# Mutating an antibody Fv against a bacterial HIRAN domain-containing protein

Our target is a bacterial HIRAN domain-containing protein: MPSRKKVILQESPLAGFQYHRGPAIWPFLQLGETLHLKREPSNPHDRYAIAVWFKNEHLGYIPKRENRTLARLLDQGERLEATIIRLLDDDNPWRRIRFQVTWIGERTSEWVS

Our starting Fv, with heavy chain (HC) and light chain (LC) each numbered sequentially: VH: QVQLQHSGGGLEQPGGSLRISCAASGFSISNYAMSWVRQAPGKGLQWVSTILDNDGNTHYADSVRGRFTVSRDTSKNMVYLQMNSLRVEDTALYYCVKPGRGSDFWGQGTLVTVSS VL: DIQMTQSPATLSVSPGETVTLSCRASQSIGQGLAWYRHKAGQAPMILVSGASSLASGAPARFSGSGYGTEFTLTITSLQSEDFAVYYCLQVYNVRVTFGQGTKVEVK

Every structure and binding outcome you will meet here is computed, not measured.

## HC p.Leu52Ile

We begin in CDR-H2 with HC p.Leu52Ile, which is predicted to bind more weakly. Neither design docks convincingly, so contacts cannot tell us why. The starting sequence remains the template, our best design so far.

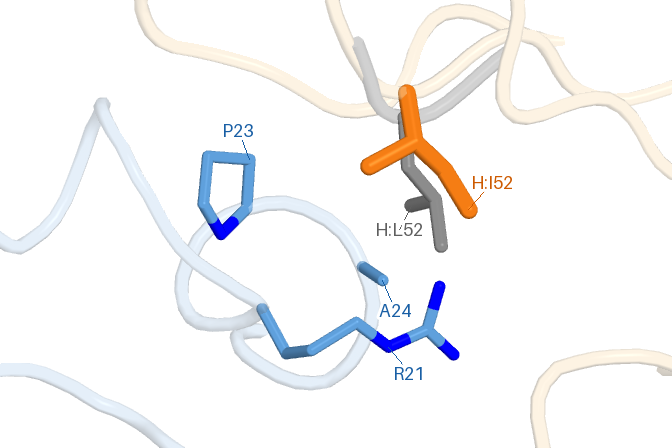
HC p.Leu52Ile near target Arg21, Pro23 and Ala24, with the old binder laid onto the new pose, the old side chain gray, the new one orange and target residues blue. Throughout, dashed lines are the polar contacts of just the one model drawn; the text counts only contacts that most of the models share.

## LC p.Tyr92Lys + p.Val96Leu

With LC p.Tyr92Lys + p.Val96Leu, the Fv is predicted to bind more tightly. A credible pose appears, yet in CDR-L3, Lys92 only grazes target Gln30 and Leu96 only brushes target Phe28. Such light contacts hardly explain the gain. Both mutations enter the template.

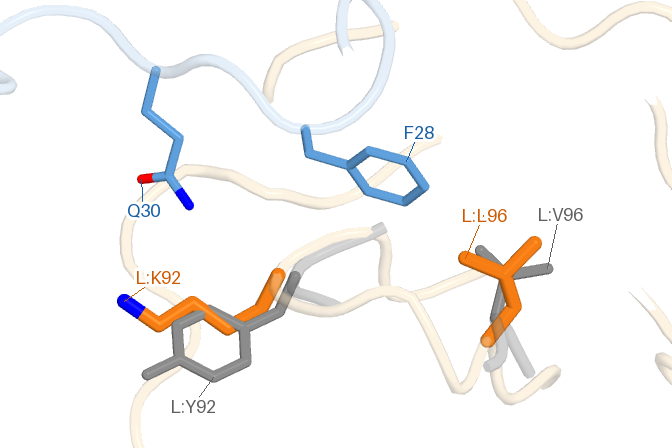
LC p.Tyr92Lys + p.Val96Leu with target Phe28 and Gln30.

## HC p.Asp53Ser + p.Ser103Pro

Next, HC p.Asp53Ser + p.Ser103Pro is predicted to bind far more weakly. In the template, HC Asp53 forms a salt bridge with target Arg21, and HC Ser103 hydrogen-bonds to target Asp89. Serine lacks the charge, and proline has neither hydroxyl nor backbone NH. Either loss could explain why no reliable pose remains.

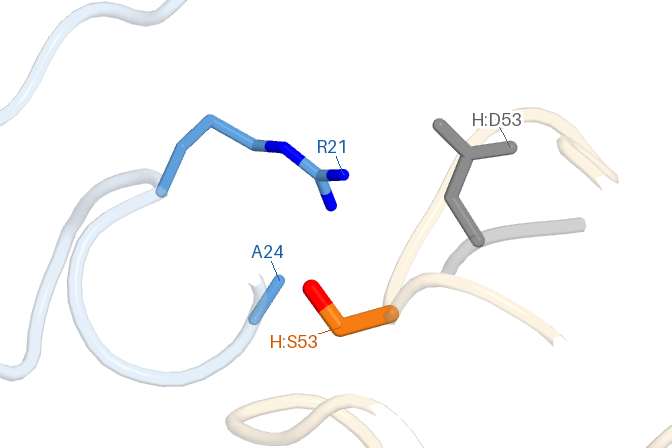
HC p.Asp53Ser near target Arg21 and Ala24, with the mutant laid onto the template's pose.

## HC p.Tyr32Leu + p.Gly100Tyr

The mutant HC p.Tyr32Leu + p.Gly100Tyr is predicted to bind more weakly, and its placement becomes uncertain. HC Tyr32 had rested against target Pro23, while HC Gly100 skimmed target Trp26 and Pro27. A large ring replacing glycine may crowd CDR-H3, but we cannot separate the mutations.

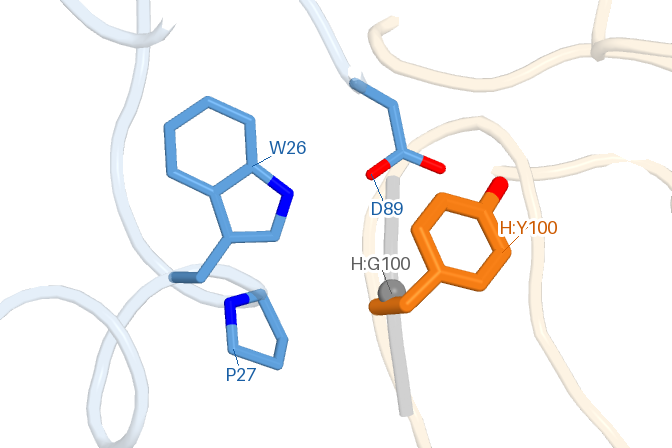
HC p.Gly100Tyr with target Trp26, Pro27 and Asp89.

## HC p.Pro99Arg

On its own, HC p.Pro99Arg is predicted to bind much more weakly. The template's proline, in CDR-H3, lies against target Pro27, whereas the mutant finds no dependable pose. A long, charged side chain probably suits this nonpolar contact poorly.

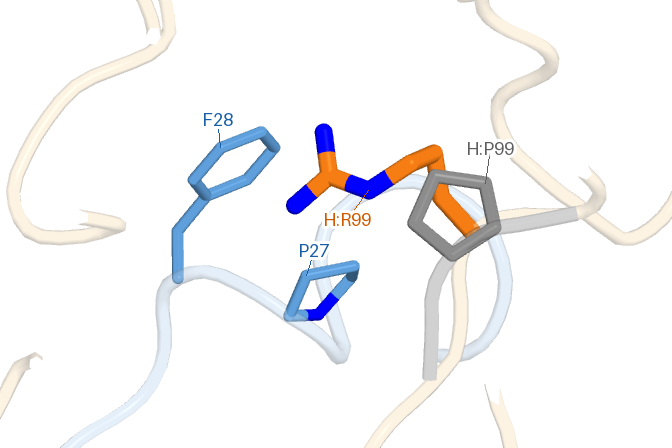
HC p.Pro99Arg near target Pro27 and Phe28, with the mutant laid onto the template's pose.

## HC p.Tyr32Leu + LC p.Ile29Val

Combine HC p.Tyr32Leu + LC p.Ile29Val, and the Fv is predicted to bind about as tightly, so the template stays. Leucine takes over the packing on target Pro23, and valine keeps the backbone hydrogen bond to target Gln30, although HC Asn31 loses its bond to target Gln18 and its packing on Pro23. With leucine tolerated here, suspicion for the earlier loss shifts toward HC Tyr100.

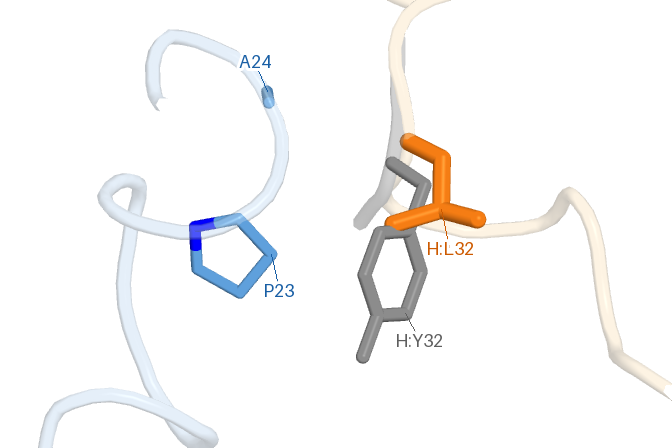
HC p.Tyr32Leu with target Pro23 and Ala24.

## LC p.Gly32Glu

In CDR-L1, LC p.Gly32Glu is predicted to bind far more weakly. The glycine just reaches target Gln30, and with glutamate the pose is no longer trustworthy. Perhaps there is no room for a large, charged group, or the loop needs glycine's flexibility.

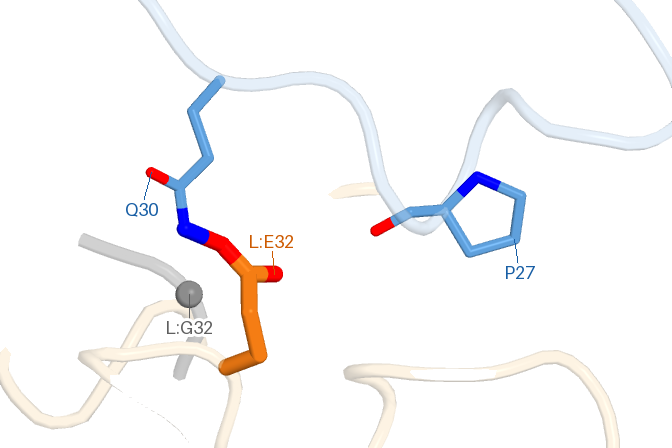
LC p.Gly32Glu with target Pro27 and Gln30.

## HC p.Asn31His + LC p.Gln31Leu + LC p.Gly32Thr

Taken together, HC p.Asn31His + LC p.Gln31Leu + LC p.Gly32Thr are predicted to bind much more weakly, with no clear docking. HC Asn31 had hydrogen-bonded to the backbones of target Gln18 and Ala24, and LC Gln31 to target Gln30 and Leu31. Leucine has no polar side chain to offer, and LC Gly32 again gains bulk, so we have several suspects.

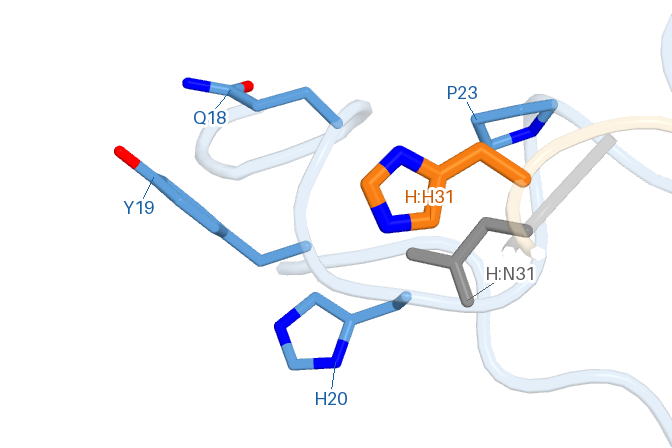
HC p.Asn31His near target Gln18, His20 and Pro23, with the mutant laid onto the template's pose.

## LC p.Gln31Asp

What about LC p.Gln31Asp alone? It is predicted to bind far more weakly, and the pose becomes unreliable. Glutamine lies along target Gln30 and Leu31 and hydrogen-bonds to the latter's backbone. Aspartate is shorter and charged, and may cover that loop less well in this template.

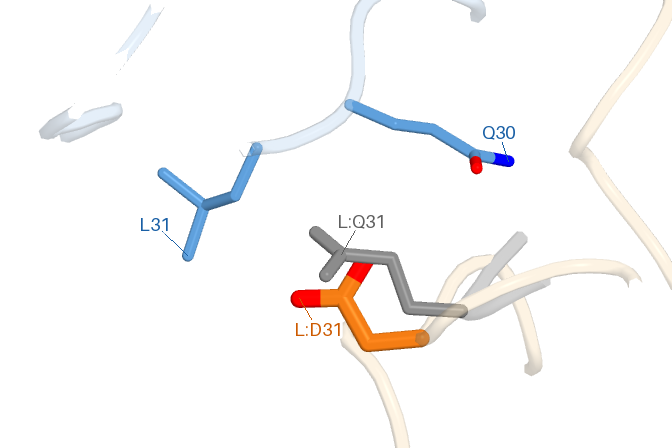
LC p.Gln31Asp with target Gln30 and Leu31.

## HC p.Asn31Asp + p.Leu52Tyr

The pair HC p.Asn31Asp + p.Leu52Tyr is predicted to bind far more weakly, without a settled pose. Aspartate lacks the amide that may serve the bond to target Gln18. Tyrosine adds bulk where leucine lightly met target Arg21, Ala24 and Phe28. Either could be responsible.

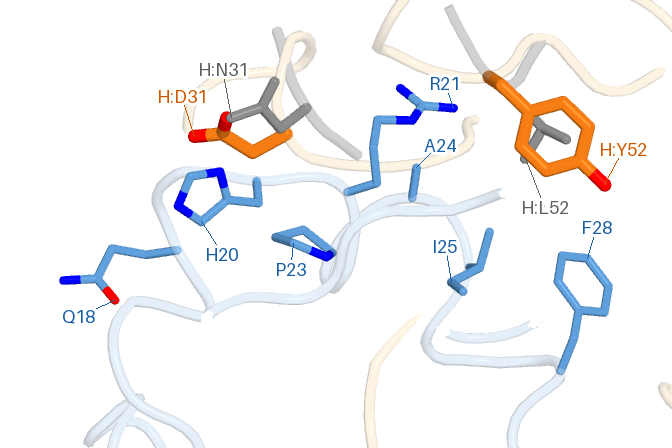
HC p.Asn31Asp + p.Leu52Tyr near target Gln18, Arg21, Ala24 and Phe28, with the mutant laid onto the template's pose.

## HC p.Pro99Leu + LC p.Val91Leu + LC p.Val94Phe

Now take HC p.Pro99Leu + LC p.Val91Leu + LC p.Val94Phe, which is predicted to bind far more tightly. HC Leu99 keeps the packing on target Pro27. LC Leu91 settles against target Phe28, which valine only grazed, and LC Phe94 meets that same ring with a larger side chain.

Elsewhere, HC Asn57 gains a hydrogen bond to target Glu57, while HC Asn31 and Ser103 lose some bonds. Fuller hydrophobic coverage plausibly explains the gain, though no single mutation can claim it. All three join the template.

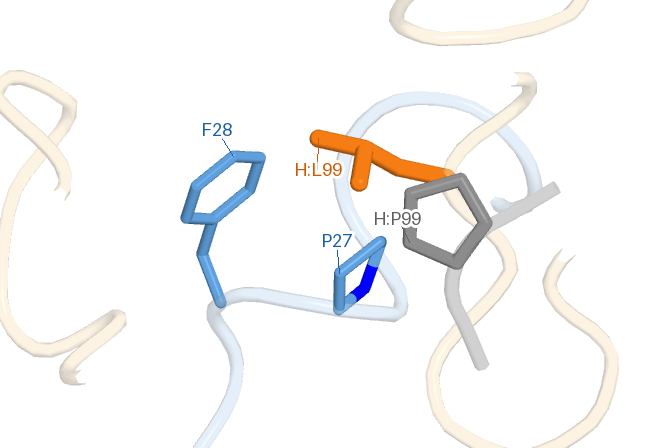
HC p.Pro99Leu with target Pro27 and Phe28.

## LC p.Gly30Ile + p.Gln31Asp + p.Phe94Val

From there, LC p.Gly30Ile + p.Gln31Asp + p.Phe94Val is predicted to bind much more weakly. LC Ile30 makes only glancing contact, LC Asp31 loses glutamine's hydrogen bonds to target Gln30 and Leu31, and LC Val94 offers target Phe28 less surface. HC Arg101 also loses its bond to target Trp26. New contacts elsewhere apparently do not compensate.

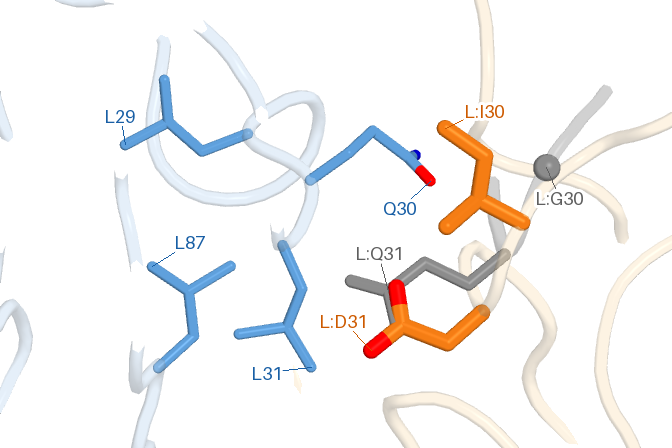
LC p.Gly30Ile + p.Gln31Asp with target Leu29, Gln30 and Leu31.

## HC p.Arg101Val + LC p.Ser56Tyr + LC p.Phe94Ser

With HC p.Arg101Val + LC p.Ser56Tyr + LC p.Phe94Ser, the mutant is predicted to bind far more weakly. Arginine had hydrogen-bonded to the backbones of target Trp26 and Leu29 and lain against Trp26, Pro27 and Leu87. Valine keeps only the Trp26 packing. LC Ser94 scarcely reaches target Phe28, and LC Tyr56 loses serine's faint contact with target Asp89. Lost reach and packing probably both matter.

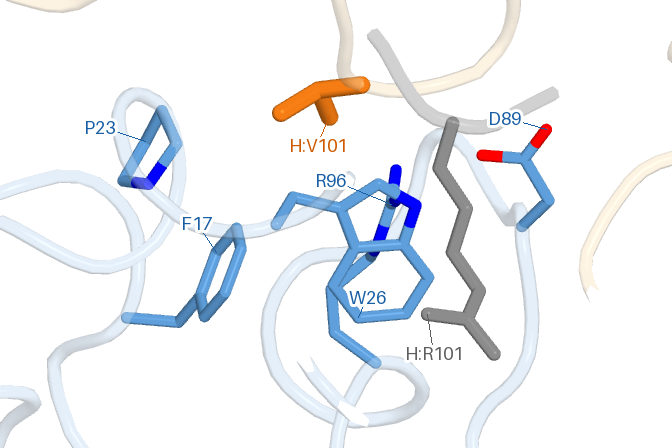
HC p.Arg101Val near target Trp26, Asp89 and Arg96, with the old binder laid onto the new pose.

## HC p.Gly100Asp

The single mutation HC p.Gly100Asp is predicted to bind more tightly, and we carry it forward. Glycine only brushed target Pro27, while aspartate also lightly meets Trp26, Asp89 and Arg96. Next door, HC Arg101 now packs against Asp89. The acid may complement target Arg96 or steady CDR-H3, but no salt bridge is modelled.

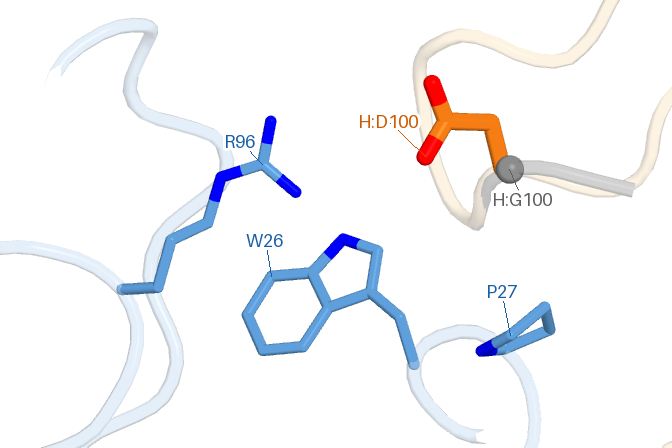
HC p.Gly100Asp with target Trp26, Pro27 and Arg96.

## HC p.Leu52Ile

On this template, HC p.Leu52Ile is predicted to bind more weakly. Isoleucine gains packing on target Phe28 but loses the backbone hydrogen bond to target Arg21. Branching near the backbone may disturb CDR-H2.

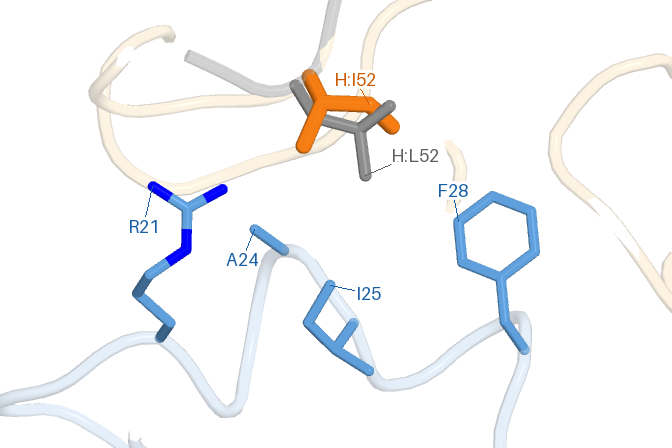
HC p.Leu52Ile with target Arg21, Ala24, Ile25 and Phe28.

## HC p.Leu52Ile + LC p.Gly30Ser + LC p.Gln31Asp

As a group, HC p.Leu52Ile + LC p.Gly30Ser + LC p.Gln31Asp are predicted to bind about as well as the template, which we keep. Here isoleucine both retains the Arg21 bond and meets Phe28. LC Asp31 gives up target Gln30, but LC Ser30 now lies against it, and both hydrogen-bond to the backbone of target Leu31. Serine may be covering for the missing glutamine.

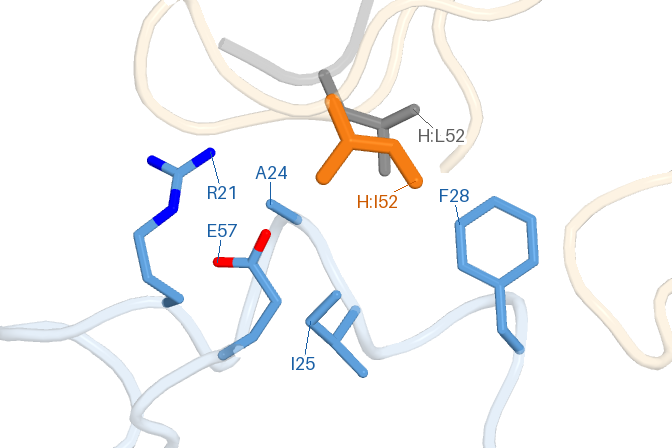
HC p.Leu52Ile with target Arg21, Phe28 and Glu57.

## HC p.Leu52Ile + LC p.Gln31Asp

Without the serine, HC p.Leu52Ile + LC p.Gln31Asp is predicted to bind more weakly than the template. The Arg21 bond survives, so its loss cannot be isoleucine's general explanation. LC Asp31 again leaves target Gln30, and LC Leu91 loses its packing on target Phe28. The comparison suggests that LC Ser30 helps in this particular background.

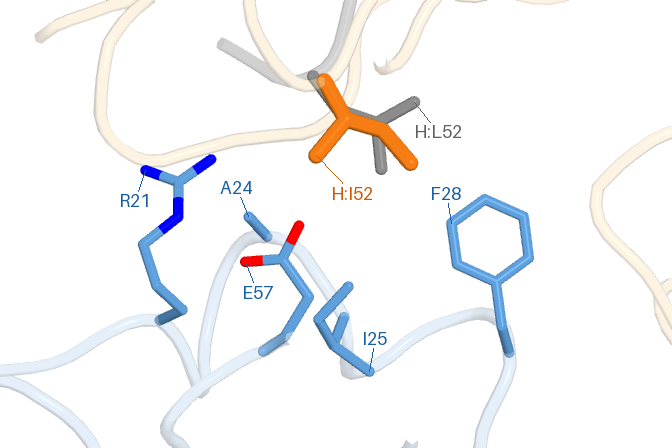
HC p.Leu52Ile with target Arg21, Ala24 and Phe28.

## The resulting design

Our best design carries HC p.Pro99Leu + p.Gly100Asp and LC p.Val91Leu + p.Tyr92Lys + p.Val94Phe + p.Val96Leu. It is predicted to bind far more tightly than the start, with a well-defined interface.

Its sequence is: VH: QVQLQHSGGGLEQPGGSLRISCAASGFSISNYAMSWVRQAPGKGLQWVSTILDNDGNTHYADSVRGRFTVSRDTSKNMVYLQMNSLRVEDTALYYCVKLDRGSDFWGQGTLVTVSS VL: DIQMTQSPATLSVSPGETVTLSCRASQSIGQGLAWYRHKAGQAPMILVSGASSLASGAPARFSGSGYGTEFTLTITSLQSEDFAVYYCLQLKNFRLTFGQGTKVEVK

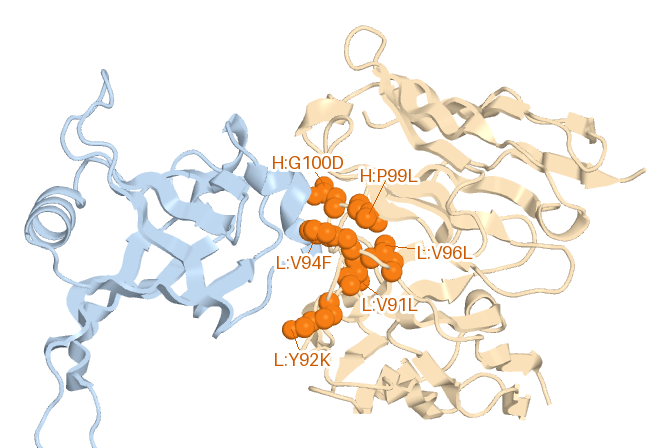
The whole final complex, with the target pale blue, the binder pale orange and side chains that differ from the start as orange spheres.

## What this target wants

The predictions favor hydrophobic cover for the target's helical Pro27 and Phe28, supplied by HC Leu99, LC Leu91 and LC Phe94. They favor a long hydrogen-bond donor, HC Arg101, reaching the backbones of target Trp26 and Leu29, with a small acid beside it at HC position 100.

Around that core, they favor keeping HC Asp53 opposite target Arg21, HC Asn57 opposite target Glu57, and LC Gln31 along target Gln30 and Leu31. Target Pro23 appears to accept tyrosine or leucine at HC position 32.

They disfavor arginine at HC position 99, isoleucine at HC position 52, glutamate in place of LC Gly32, and aspartate at LC position 31 without a compensating neighbor. Less certainly, since those mutations came in groups, they argue against shrinking HC Arg101 or LC Phe94 and against a bulky ring at HC position 100.